# Side-chain requirements of a nanobody interface with the antitoxin VapB45

A helical methionine, with leucine and phenylalanine side chains of the binder gathered against it, distinguished the site that the starting nanobody (VHH) occupied on the *Microcystis* antitoxin VapB45. Every structure and binding outcome described here was predicted by computation, and none was measured.

Target sequence: MESRIHIHPDICNGRPVIAGTRIPVQTVMEFLGAGDSIEEVLEEYPSLNREDIYACMQFAARLMANHYEVRKIA

Starting nanobody: QLQLVESGGGLVQAGGSLRLSCTASGSADLMGWFRQGPGKEREFVAVIFVKSGPTYYVDSVKGRFTISRDNAKNTLYLQMNSLKSEDTAVYYCAALRFGDFMRAYWGKGTRVTVSS

Backbone model:
Amino acid sequence: MESRIHIHPDICNGRPVIAGTRIPVQTVMEFLGAGDSIEEVLEEYPSLNREDIYACMQFAARLMANHYEVRKIA
Amino acid sequence: QLQLVESGGGLVQAGGSLRLSCTASGSADLMGWFRQGPGKEREFVAVIFVKSGPTYYVDSVKGRFTISRDNAKNTLYLQMNSLKSEDTAVYYCAALRFGDFMRAYWGKGTRVTVSS
Repeated sequence: MESRIHIHPDICNGRPVIAGTRIPVQTVMEFLGAGDSIEEVLEEYPSLNREDIYACMQFAARLMANHYEVRKIA
Repeated sequence: QLQLVESGGGLVQAGGSLRLSCTASGSADLMGWFRQGPGKEREFVAVIFVKSGPTYYVDSVKGRFTISRDNAKNTLYLQMNSLKSEDTAVYYCAALRFGDFMRAYWGKGTRVTVSS
């Protein structure tokens, strides 16, 4: 599940993205935060699947627990 | 300045149920529950997207715990059924507001003890 999230300095300035795409995890989370359903996100980003969305949610949960790790990666 | 206040913790026998509440002083995009058992690191339990509703749980609580919210009361719940001794922990309410660096907020925790 975590392998679905890719962090590389040359991609989106090192922001976490969904592997194989340039779609930031934050973009997915912001759609869900604004009230869009998982189905609506998948319609907007057809290259993603439900497992990618769940990986974003798992990443967000880890961010809440260990938020300083994101700063260390940069 | 988002304040989170948990309640509902206590002593319960294994197999029992408990419902935790968390009242928030304002809005958040993502809310959830974490827990810290004796001598352990804080671990993720469950999250819910406040507006859209999707939920995600750690595998060890799937089918036993249910996260929900009451938007009118600005209150997050965790219904804990079929409790086990390994569920003994201080349970923390957490919230995330999206934006630059995704600011996180935490409550002080409520203690749950599951006796065997």

Residues are numbered sequentially along each chain, not by an antibody scheme. Initially, binder L30, F34 and L96 met that methionine, target M64. The second complementarity-determining region (CDR2) and its flank covered target L32, I38 and M57, while CDR3 reached target M29 and E30. Each variant was compared with its parent, the best design at that point.

## 1. M102N

The CDR3 substitution M102N greatly increased predicted affinity. The methionine had only grazed target L63, whereas the asparagine formed a hydrogen bond with target Q26. Binder W106 also gained contact with target H67, although binder F49 lost target M29. A short amide probably suited the glutamine better than a loosely held hydrophobic chain. This variant became the parent.

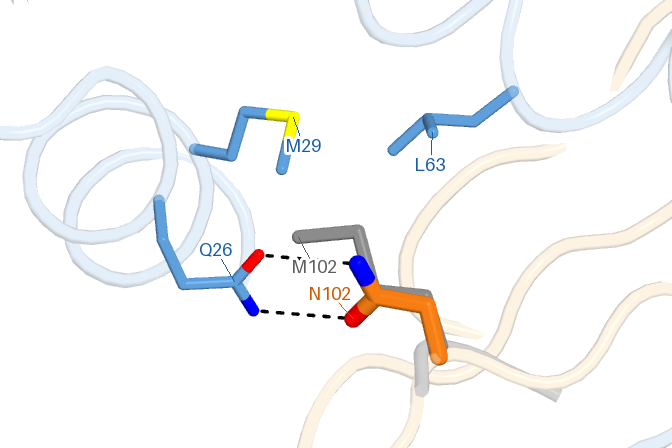
M102N, with the old side chain in gray, the new one in orange, and target Q26, M29 and L63 in blue. In every panel, a dashed line is a polar contact in that particular model; the text goes by what most predictions agree on, which may be fewer bonds.

## 2. N102D

N102D was predicted to impair binding severely. The hydrogen bond to target Q26 gave way to a salt bridge with target R71 in an altered pose, and binder F98 and W106 lost target E30 and H67, respectively. Aspartate resembles asparagine in shape, but its charged side chain cannot donate a hydrogen bond, and the new ion pair apparently did not compensate. N102 was retained.

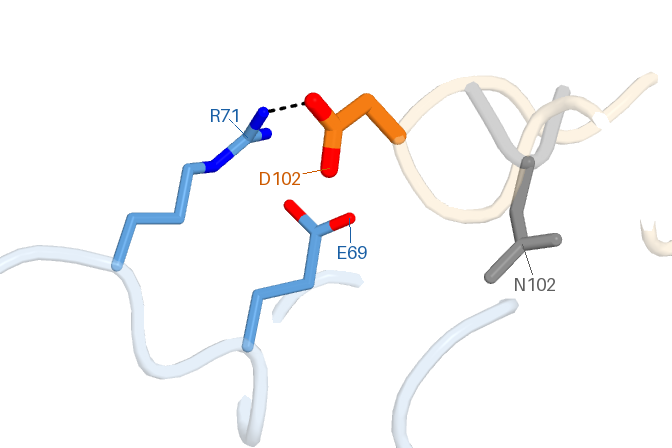
N102D beside target E69 and R71, with the old binder superimposed on the new pose.

## 3. F49A

F49A, in CDR2, left predicted affinity essentially unchanged. The phenylalanine had rested against target L32 and M57, which alanine scarcely reached. New contacts elsewhere, including binder L30 with target M29 and binder Y56 with target Y54, may have offset the missing ring. The parent was kept.

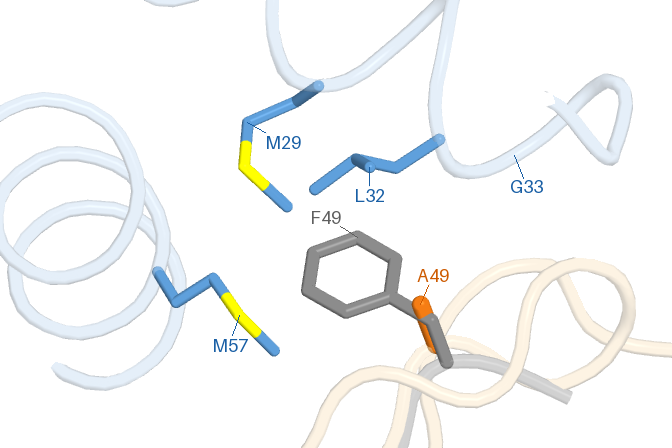
F49A with target M29, L32, G33 and M57.

## 4. F49Y

The F49Y variant was far inferior by the score. The complex could not be modelled with confidence, so no contacts could be assigned to the tyrosine. Its hydroxyl may have been hard to accommodate beside the nonpolar target L32 and M57, but this remained conjecture. F49 stayed.

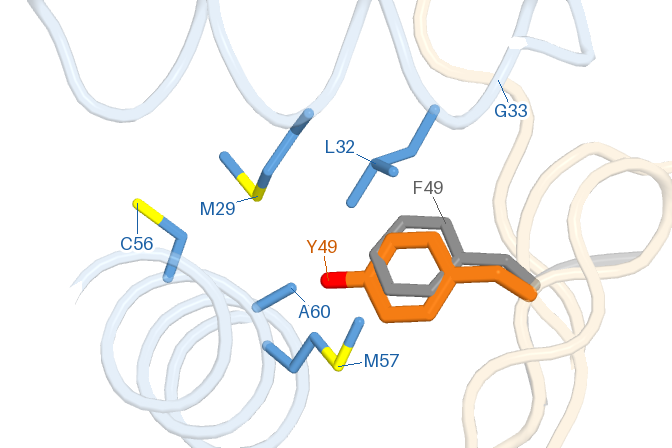
F49Y with target M29, L32, G33, C56, M57 and A60.

## 5. F98L

In CDR3, F98L was predicted to stabilize the complex. Leucine preserved the packing against target M29 and E30 while giving up target G33. Binder F49 now reached target M29 and G33, and framework residue R42 met target Y68. The smaller side chain plausibly let its neighbours settle against the helix. The substitution was carried forward.

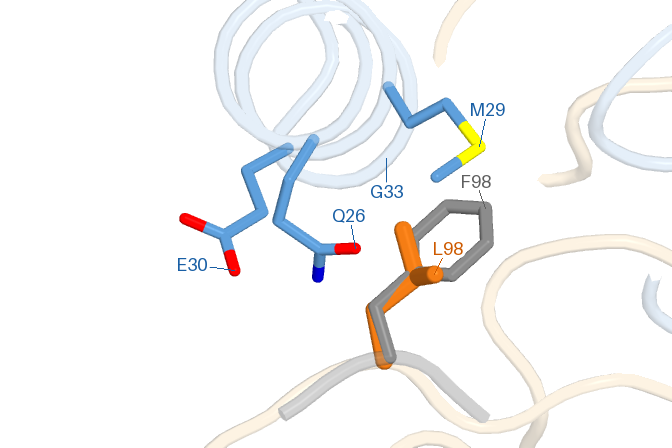
F98L alongside target Q26, M29, E30 and G33.

## 6. P54A

Predicted affinity decreased sharply with P54A. This CDR2 proline had spanned target I38 and M57, but alanine touched only I38. Lost hydrophobic contact or greater loop flexibility could have mattered in this parent, although the modest change in contacts hardly explained so large an effect. Proline was retained.

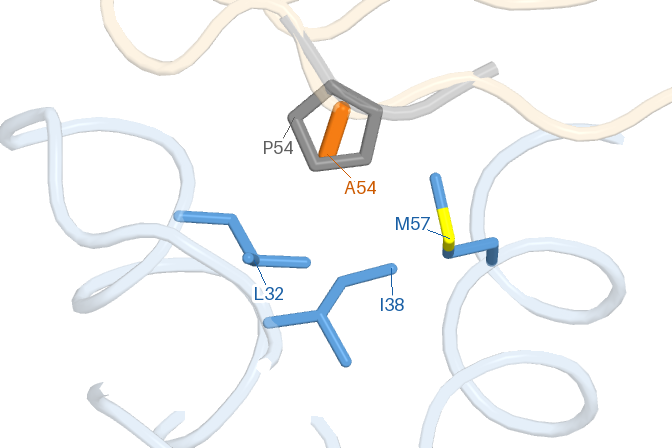
P54A near target L32, I38 and M57.

## 7. Y56E

Y56E, on the flank of CDR2, was predicted to destabilize the complex. Tyrosine had lain across target Y54, M57 and Q58. Glutamate still touched M57 and formed a hydrogen bond with Q58, but no longer reached Y54. A broad aromatic face seemed to suit this helical surface better than a carboxylate, which is costly to remove from water. The parent stood.

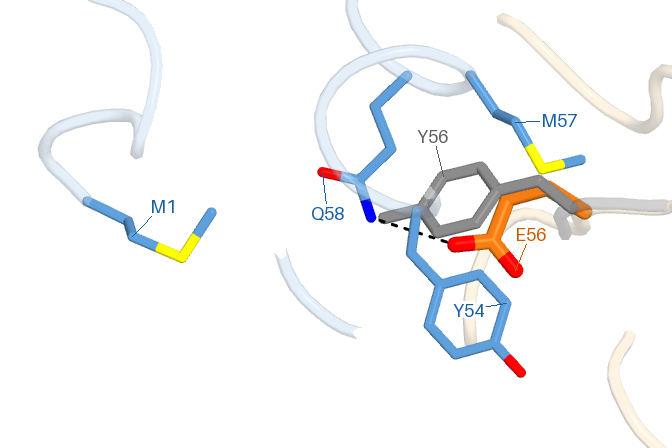
Y56E with target M1, Y54, M57 and Q58.

## 8. L98V

L98V was inferior to the parent by the score. Like leucine, valine contacted target M29 and E30, and its backbone gained a hydrogen bond to target Q26. However, binder N102 lost its own bond to Q26, and binder W106 left target Y68. The shorter, β-branched residue may have shifted CDR3 unfavorably despite new packing by binder F101. L98 was kept.

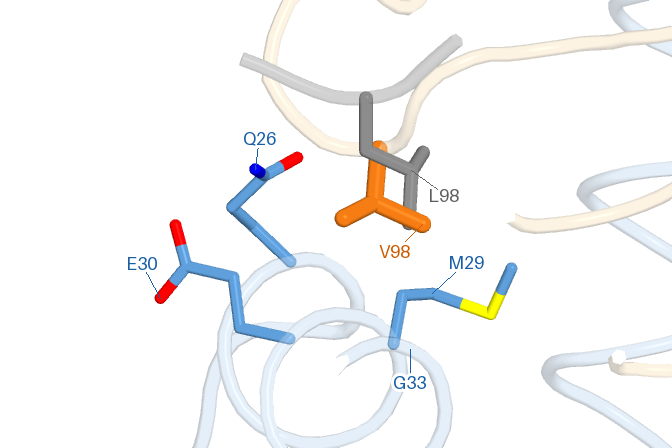
L98V beside target Q26, M29, E30 and G33.

## 9. L96Y

Near the start of CDR3, L96Y caused a large decrease in predicted affinity. Leucine had engaged target L63 and M64, whereas tyrosine kept only M64, and binder A104 lost its contact with that methionine. The long, rigid side chain probably fitted this hydrophobic patch poorly. The variant was discarded.

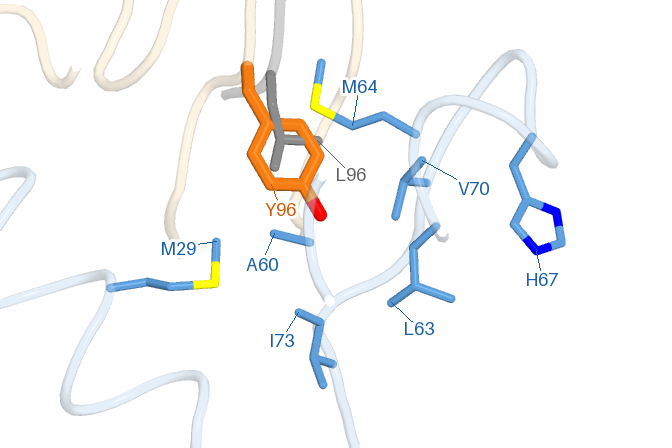
L96Y among target residues including A60, L63, M64 and H67.

## 10. N102V

N102V was predicted to impair binding. Valine, whose side chain cannot form hydrogen bonds, lost the bond to target Q26 and merely brushed that residue and target L63. Together with the methionine and aspartate results, this suggested a preference for a neutral polar group. Asparagine remained.

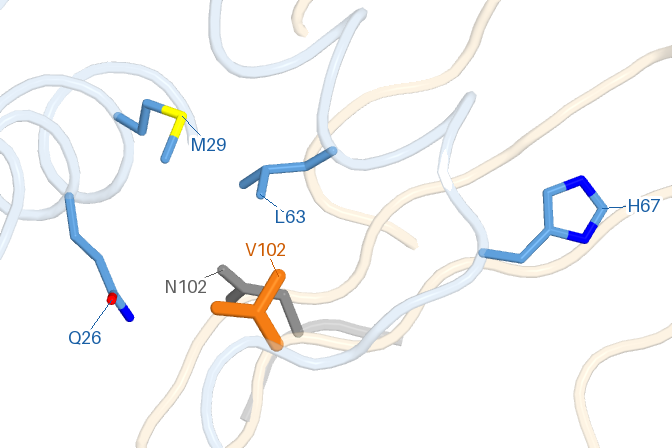
N102V with target Q26, M29, L63 and H67.

## 11. V47L

V47L, at the base of CDR2, was superior by the score. Valine had made only marginal contact with target M57 and M64, while leucine packed against target A61 and M64. Its extra carbon probably extended the hydrophobic cluster around M64, outweighing the lost contact between binder F49 and target G33. This variant became the parent.

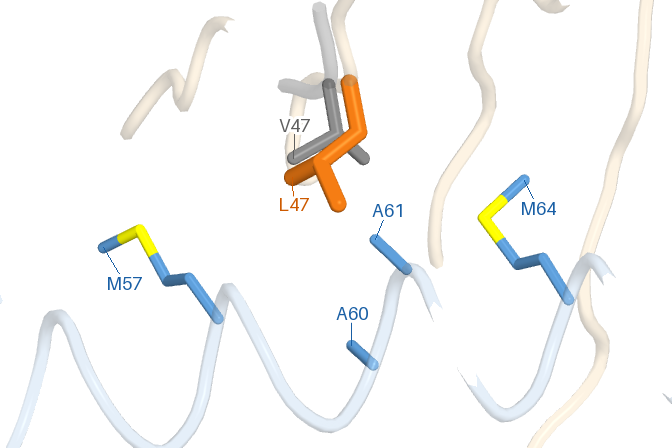
V47L facing target M57, A60, A61 and M64.

## 12. P54A

Repeated in the parent carrying L47, P54A had no appreciable effect on predicted affinity. Alanine again kept target I38 and lost target M57. This time, binder F34 gained target A61, and binder W106 packed against target M64 and hydrogen-bonded to its backbone. These gains may have compensated, and the contrast with variant 6 indicated that the value of the proline depended on its context. P54 was kept.

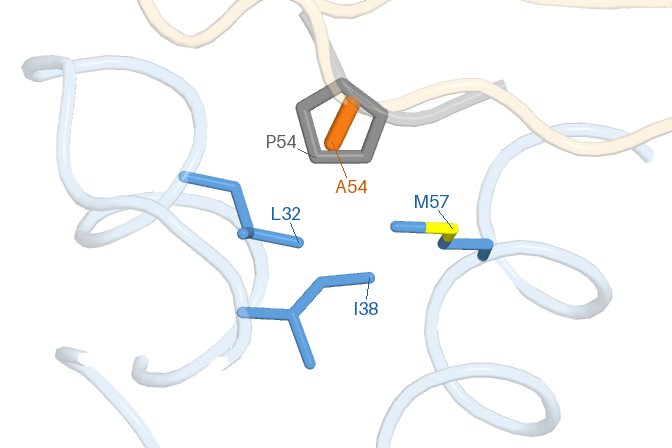
P54A with target L32, I38 and M57.

## 13. K51G

The CDR2 substitution K51G decreased predicted affinity. Lysine had leaned on target A34, whereas glycine only skimmed target G33 and G35. A new hydrogen bond from binder S52 to the backbone of target D36 did not make up the difference. The lysine probably contributed through its aliphatic stem, or by keeping the loop less flexible, and it was retained.

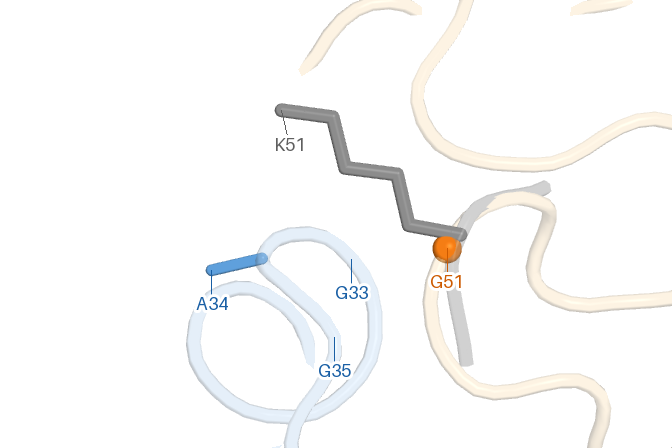
K51G next to target G33, A34 and G35.

## 14. D29N

D29N, in CDR1, was predicted neither to improve nor to impair binding. Aspartate and asparagine alike made only glancing contact with target G33, so the charge at this peripheral position appeared to matter little. The substitution was not adopted.

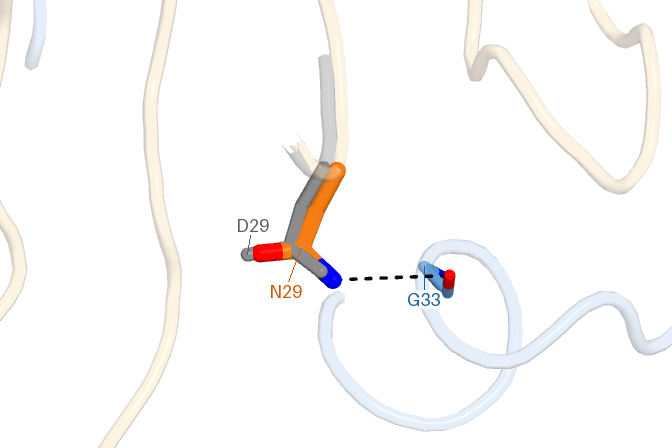
D29N near target G33.

## 15. A104Q

Toward the end of CDR3, A104Q was about equal to the parent by the score. Alanine had contacted target H67, with a hydrogen bond from its backbone to target R71. Glutamine instead bonded to the backbone of target L63 and lay against target N66, while binder R42 and W106 lost target Y68. The gains and losses apparently balanced, and A104 stayed.

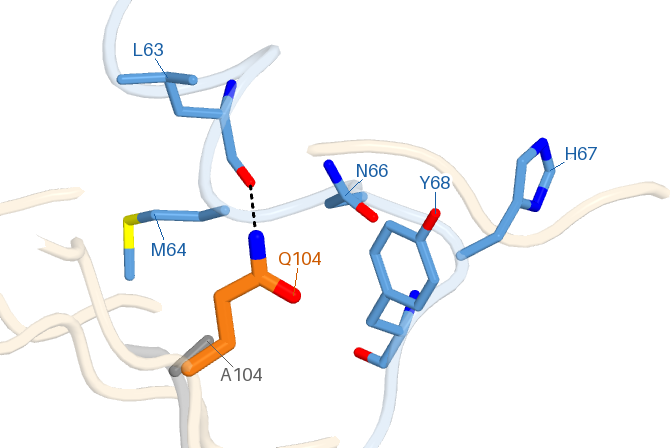
A104Q with target L63, M64, N66, H67 and Y68.

## 16. N102G

N102G was predicted to destabilize the complex. Glycine preserved the hydrogen bond from its backbone to target H67 but lost the bond to target Q26. Other contacts also lapsed, including that of binder L30 with target M64. The backbone interaction alone thus seemed insufficient, and the parent was retained.

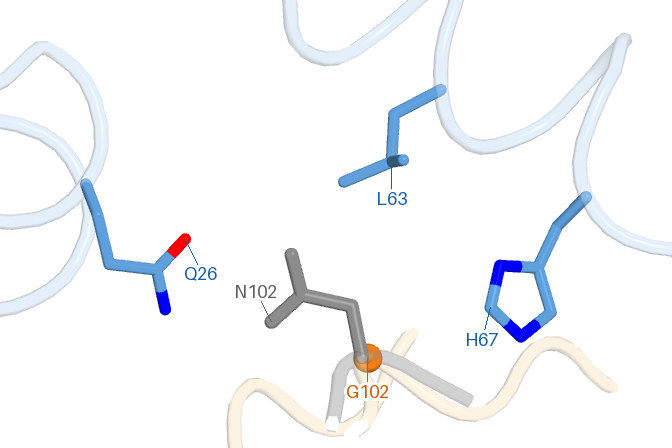
N102G beside target Q26, L63 and H67.

## The resulting design and the preferences of the site

The best design overall carried M102N+F98L+V47L. It was far superior to the starting nanobody by the score, and its interface was predicted with confidence.

Final nanobody: QLQLVESGGGLVQAGGSLRLSCTASGSADLMGWFRQGPGKEREFVALIFVKSGPTYYVDSVKGRFTISRDNAKNTLYLQMNSLKSEDTAVYYCAALRLGDFNRAYWGKGTRVTVSS

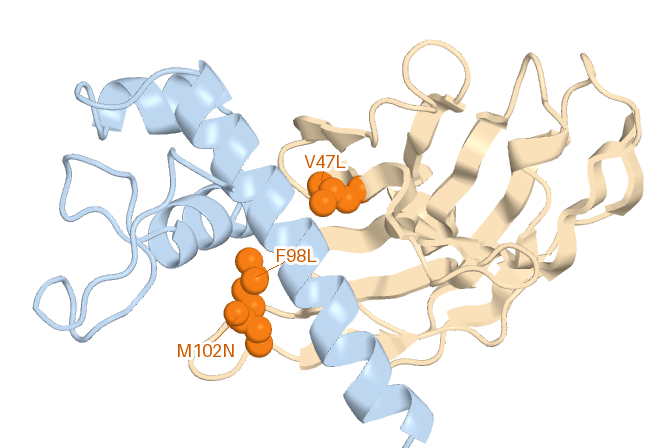
The whole final complex, with the target in pale blue, the binder in pale orange and the side chains that differ from the start as orange spheres.

The predictions favored hydrophobic cover over target A61, L63 and M64, supplied by binder L30, F34, F44, L47 and L96. Fit appeared to count for more than bulk: leucine surpassed valine at binder position 47, tyrosine at 96, and both phenylalanine and valine at 98, opposite target M29 and E30.

Around this patch, the predictions favored a neutral amide at binder position 102 to pair with target Q26, an aromatic ring at 56 over target M57 and Q58, and a side chain at 51 able to reach target A34. Binder S52, which hydrogen-bonded to the backbone of target L32, was never varied. Proline was the safer choice at binder position 54, although one parent tolerated alanine, and F49A, D29N and A104Q were each roughly neutral.

The binder choices that the predictions argued against were tyrosine at 49 or 96, the acidic replacements at 56 and 102, glycine at 51, and any tested residue at 102 that gave up the hydrogen bond to target Q26.